# Binder substitutions at the surface of a Legionella phosphoribohydrolase

The target is cytokinin riboside 5'-monophosphate phosphoribohydrolase from Legionella.

Target sequence: MSETTYICVFLGAKEGKSPVYRSNARLLGLELAKQNCTLVYGGARNGLMGVLADAVLDAGGKAIGVMPTSLASELHHDQLTKLHVVESMQDRKALMSELADAFVFFPGGLGTFEELFEVWSAKKIGIHDKPLGFLNINGYYNHLFHFLRTCSEEHFITENQLQQVSIMDNPAELIKHTKEQIQQGVCEAIT

Starting minibinder: SDEEKREIIAEATTPKLKALAKRNGYPYLQKLIERLDDSGNSIDALDDEEFDVVRRKIRRLRRQ

In silico complex, binder last:
Amino acid sequence: MSETTYICVFLGAKEGKSPVYRSNARLLGLELAKQNCTLVYGGARNGLMGVLADAVLDAGGKAIGVMPTSLASELHHDQLTKLHVVESMQDRKALMSELADAFVFFPGGLGTFEELFEVWSAKKIGIHDKPLGFLNINGYYNHLFHFLRTCSEEHFITENQLQQVSIMDNPAELIKHTKEQIQQGVCEAIT
Amino acid sequence: SDEEKREIIAEATTPKLKALAKRNGYPYLQKLIERLDDSGNSIDALDDEEFDVVRRKIRRLRRQ
């Protein structure tokens, strides 16, 4: 029996201005199911989170949500494969990270940025070695990477740290690449 | 299957795997292992998604 890959997706609670974000959240959900991945996400039923989770479930995939008690009664998706209700936002992030085999960063706002930099920083200091991937839909992250290059030029970030993430604009390709990175780590451990 | 679950339980509840879960800071996995121990290693202690987590984490921890 083939083992499913747990992909944690951090994404915006809002849908954004362009319909391209909604379209690609749907495509990402479809690709997660097609490629035998289980979604791990914040558990909300609305916005891009709802679009993504619905797409996974409609395609026959599995979706696991993680929500703090303070948000779960009002905002949670009620059709999930499993919902974890935790005490705090810190517990939410910790559980999502523990469950995940890899992280995907979809367009989003400040909460998404907090989450992506937390897991990126954790990889930087060696807490984990899980793949990190940006879905750069509509060029959303272009200005962020320009600024991160400035941070590297000013010696606050190393080139090796910047290279710890993949950047792609196609959901199918990013998920395929992410799974390959996970399997490469397994093969090296066996030798 | 019930046979696969029994194999997973037997490996997960070894002292070696318990120590690896604790050392790697996996509190959710430790909680699942505790529920297995408290149940007398019953295959009914965890649901299918919880077993999948245990199976996946055992494989990841073996590589360390």

All structures and binding outcomes described here come from computation, not from experiment.

## Helix 4 and the approach to helix 3

The first variant, E4D/K57M, leaves the modelled interaction about as strong as before. Binder position 4, in helix 1, has no lasting target contact with either side chain. In helix 4, M57 still rests against target E98, giving up the lysine's hydrogen bond to that residue's backbone but also removing a positive charge near target K130. These effects may cancel. The starting design remains the incumbent, the best design so far.

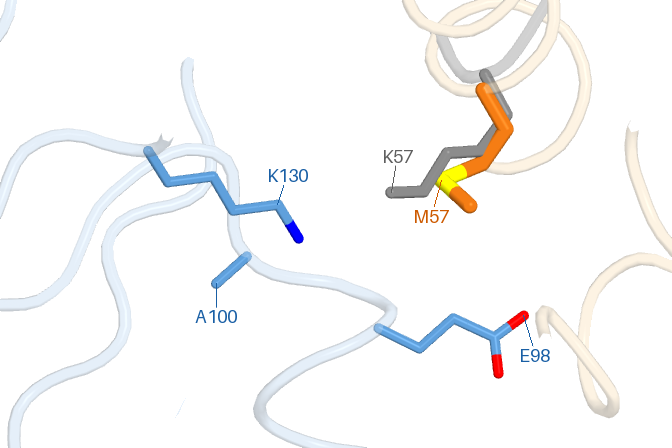
K57M near target E98 and K130, with the old side chain gray, the new one orange and target residues blue. The close-ups each come from a single predicted structure, whose polar contacts are dashed; the text counts only contacts that most of the models share.

P27I/R56K/R63L is also predicted to bind about as well as the incumbent and is not kept. Unlike proline, binder I27 has a backbone NH, and it hydrogen-bonds to target E98. K56 preserves the salt bridge to target D101 while its hydrogen bond moves from the backbone of target L99 to that of T4. L63 contacts target I190 instead of V186.

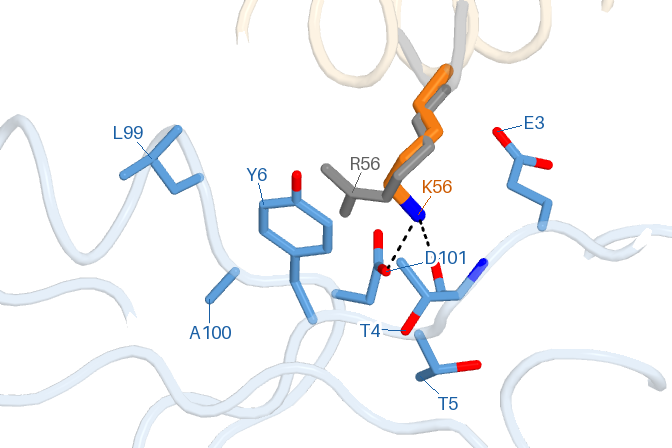
R56K among target E3, T4, Y6, L99 and D101.

With D47F/R56K/K57Q, the modelled interaction gets much weaker, and the binder cannot be placed reliably. Since R56K was just tolerated, suspicion falls on the other substitutions. Phenylalanine cannot reproduce the salt bridge from binder loop residue D47 to target K82, and glutamine may alter the contact with target E98.

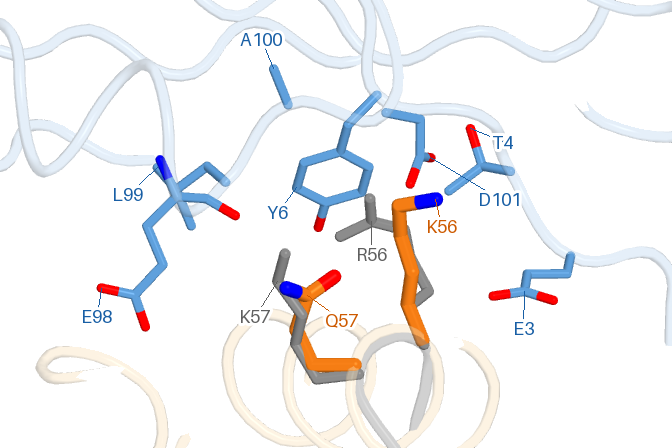
R56K and K57Q laid onto the incumbent's pose, near target Y6, E98 and D101.

P27Y/L29Q/D47Q is predicted to bind far worse, with no dependable pose. It again removes the charge facing target K82, and it changes binder residues 27 and 29 at the start of helix 3, where the backbone of L29 bonds to target E98. Either site could be responsible.

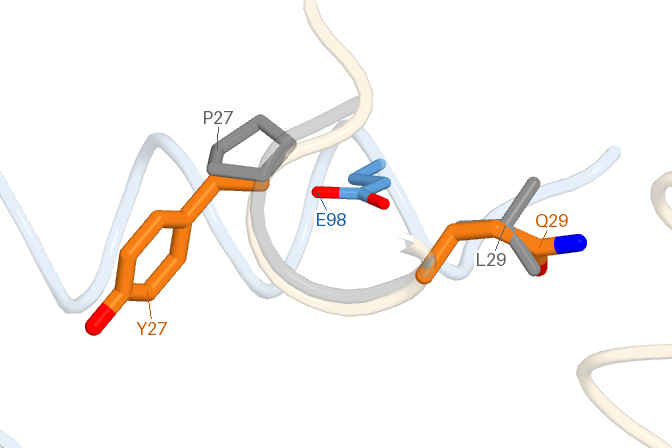
P27Y and L29Q laid onto the incumbent's pose beside target E98.

E4R/R56K/R59K makes little difference to predicted binding and is set aside. Binder R4 only grazes target M1. K59 retains the salt bridge to target E3, while K56 pairs with both E3 and D101. Lysine appears to serve these acidic partners about as well as arginine.

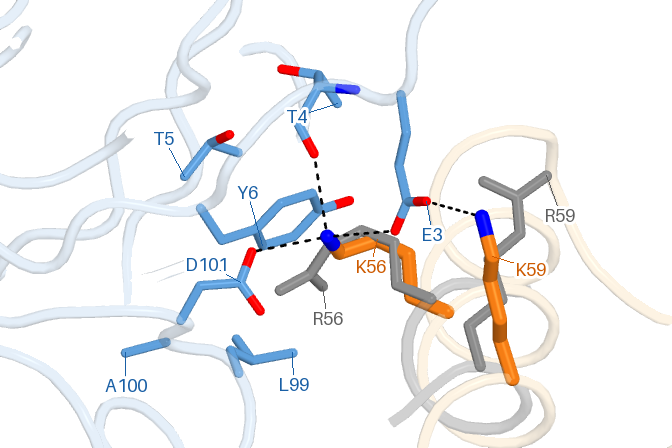
R56K and R59K near target E3, T4, Y6 and D101.

## The two ends of helix 4

The modelled interaction gets weaker with D47S/R60F, and the binder's placement becomes uncertain. The pair removes the binder charges that formed salt bridges with target K82 and D101, near opposite ends of helix 4. Their separate costs cannot be read from this variant.

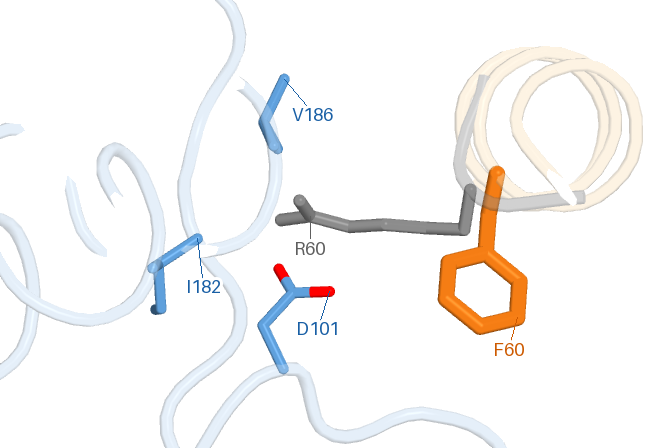
R60F near target D101, I182 and V186.

P27M/E49I/R60M is predicted to bind much like the incumbent, which stays. Binder M27 makes a backbone hydrogen bond to target E98, and I49 extends the contact at target T81 to K82. M60 loses the D101 salt bridge and finds no other partner. That bridge therefore looks dispensable, although the gains elsewhere could mask its loss.

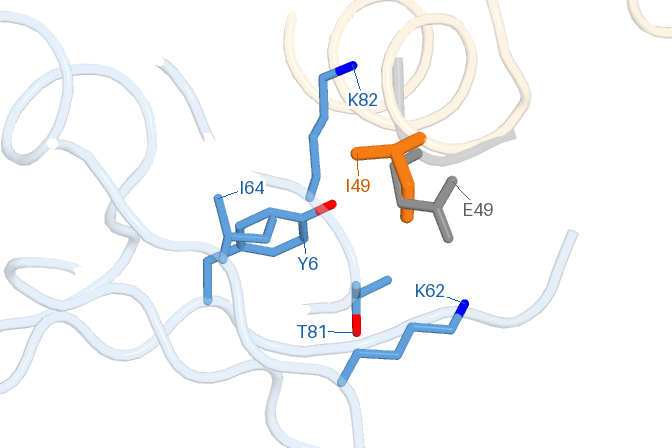
E49I beside target I64, T81 and K82.

Y26E/D52T/R63L is predicted to bind worse and yields no trustworthy pose. R63L was tolerated earlier, which points toward the other substitutions. Binder Y26 lay against target E98, so glutamate there plausibly brings repulsion, while threonine may not reproduce the hydrogen bond from binder D52 to target Y6.

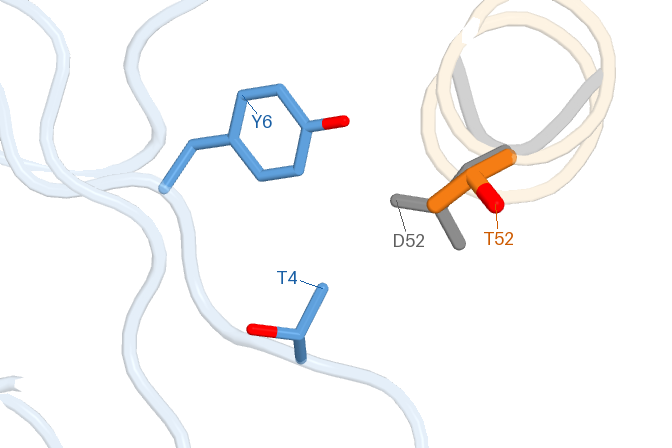
D52T laid onto the incumbent's pose near target T4 and Y6.

For E11G/E49L/V53H, the modelled interaction gets stronger, and this variant becomes the incumbent. Binder position 11 stays out of contact. L49 leaves target T81 for I64 and K82, whose hydrocarbon portions suit a leucine. H53 gives up the valine's contact with target Y6, keeps L99, and both touches and hydrogen-bonds to E98. Either helix 4 substitution could supply the gain.

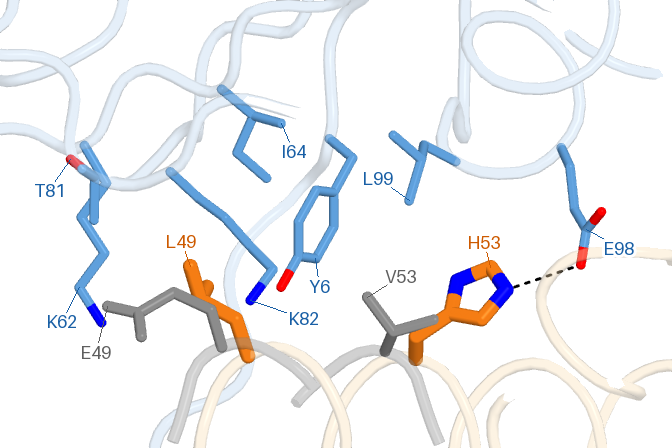
E49L and V53H facing target I64, K82, E98 and L99.

## Around target E98

Added to this new incumbent, P27K/R59V is predicted to bind better still and is carried forward. Binder K27 hydrogen-bonds through its backbone to target E98, which proline only brushed, while V59 abandons the salt bridge to target E3. I27 and M27 made the same bond in variants with no net gain, so the bond alone is an incomplete explanation. A positive charge near E98 may help.

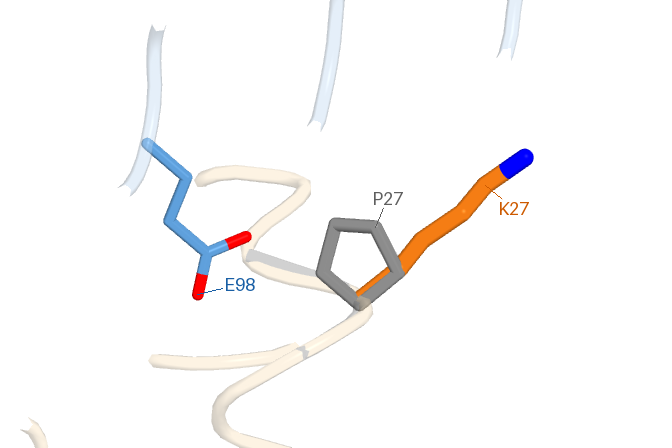
P27K beside target E98.

K27F/E50G/K57R makes the modelled interaction much weaker, leaving no credible pose. Glycine removes the salt bridge from binder E50 to target K82 and may destabilize helix 4. F27 drops a charge near target E98, and R57 puts a bulkier cation near target K130. None of these possibilities is isolated.

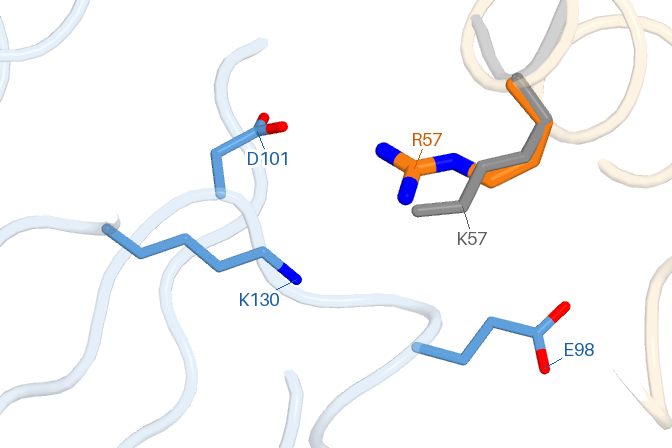
K57R laid onto the incumbent's pose near target E98, D101 and K130.

Y28I/R55L is predicted to bind far worse, and its position on the target is unresolved. Binder Y28 lay across target H84, L95 and L99, a patch that the shorter, branched isoleucine probably cannot cover. The loss of the salt bridge between binder R55 and target E3 may add to the damage.

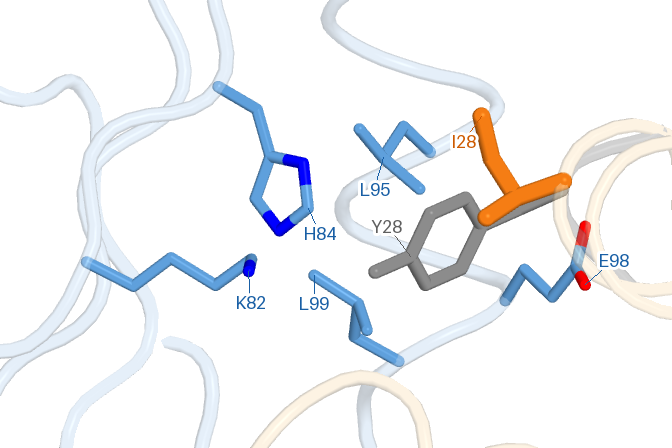
Y28I laid onto the incumbent's pose near target H84, L95, E98 and L99.

## Helix 2, the loops and the central contacts

K16Q/L20F/N41G strengthens the modelled interaction and becomes the incumbent. None of these binder positions, in helix 2 and a loop, holds a persistent target contact before or after. Binder R55 gains some packing against target E3, but the contacts do not really explain the result. An effect on the binder's own fold is possible.

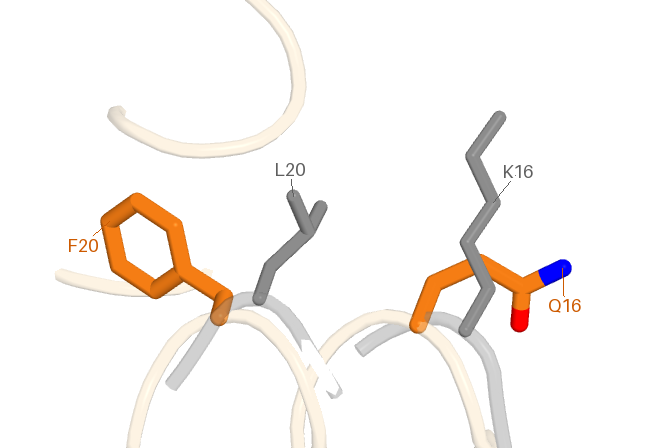
K16Q and L20F, with no target residue close enough to be drawn.

Although chemically conservative, K27R/D47E is predicted to bind far worse. Binder R27 keeps the backbone bond to target E98 and reaches Q90, but E47 loses hold of K82. The binder shifts: its E50 also loses the bridge to K82, and its Y28 leaves target H84 and L99 for V86, D91 and A94. Every variant replacing D47 has fared worse, suggesting that aspartate's length matters as well as its charge, though it was never changed alone.

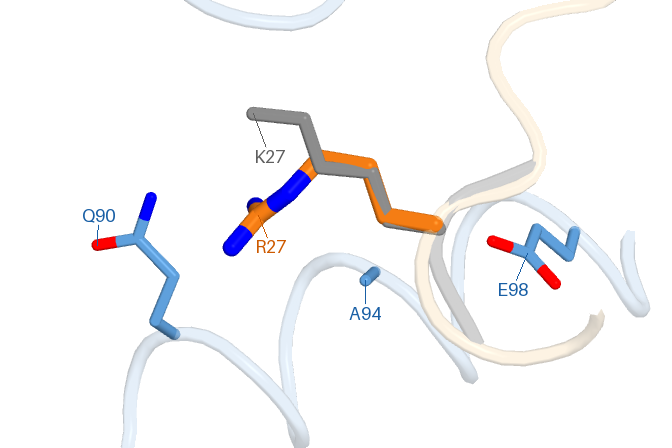
K27R near target Q90, A94 and E98, with the old binder laid onto the new pose.

With K5I/Y26N/R56T, the modelled interaction gets far weaker and no reliable pose emerges. Binder K5 had no regular target partner. Asparagine removes the ring that lay against target E98, and threonine is too short and lacks the charge to replace the link from binder R56 to target D101. Both losses plausibly contribute.

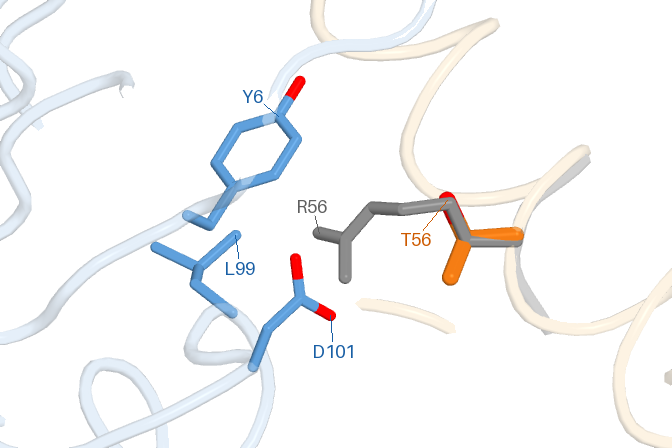
R56T laid onto the incumbent's pose near target Y6, L99 and D101.

H53Y/R56L is predicted to bind much worse, in a shifted pose. Binder Y53 touches target Y6 and L99 and bonds to the backbone of E98 instead of its side chain. L56 lies against target E3 and Y6 but loses the polar links to L99 and D101. Binder R60 and R63 now pair with target E3, while D52 loses its bond to Y6 and R55 lets go of E3. The new contacts apparently cannot replace the old.

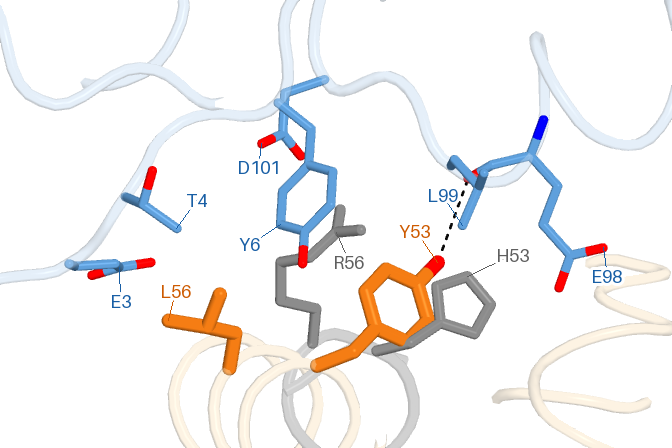
H53Y and R56L near target E3, Y6, E98, L99 and D101.

## What the target asks of a binder

The best design combines E11G/E49L/V53H, P27K/R59V and K16Q/L20F/N41G. It is predicted to bind far better than the starting design, and its modelled interface is confident.

Final sequence: SDEEKREIIAGATTPQLKAFAKRNGYKYLQKLIERLDDSGGSIDALDDLEFDHVRRKIVRLRRQ

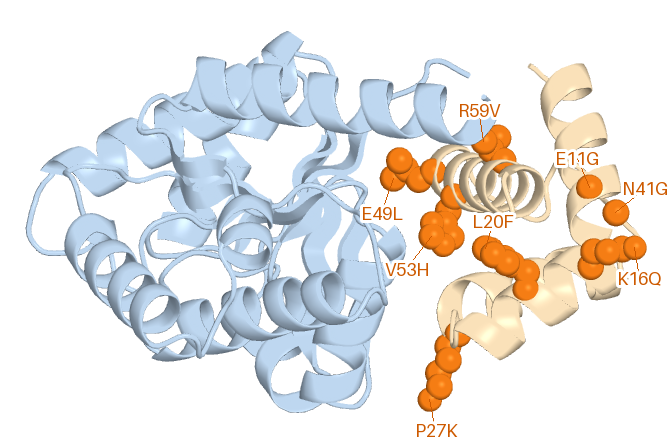
The final complex, with the target pale blue, the binder pale orange and the side chains that differ from the start as orange spheres.

The predictions favor a binder organized around target E98. The backbone of binder residues 27 to 29 hydrogen-bonds to it, Y26 lies against it and H53 adds a side-chain bond. Beside this, the tyrosine at binder position 28 covers target H84, L95 and L99.

Around target K82, the favored arrangement is aspartate at binder position 47, glutamate at 50 and leucine at 49, which also reaches target I64. Binder D52 engages target Y6 and R55 pairs with target E3. Position 56 appears to need a long cation, arginine or lysine, for target D101. The charges at binder positions 57, 59, 60 and 63 look more negotiable.

Because substitutions always came in groups, these assignments are inferences. The predictions argue against replacing binder Y26, Y28 or D47, removing the charge at 50 or 56, or placing an aromatic residue at 27. They also caution against assuming that a conservative substitution is harmless, or that positions away from the target are irrelevant.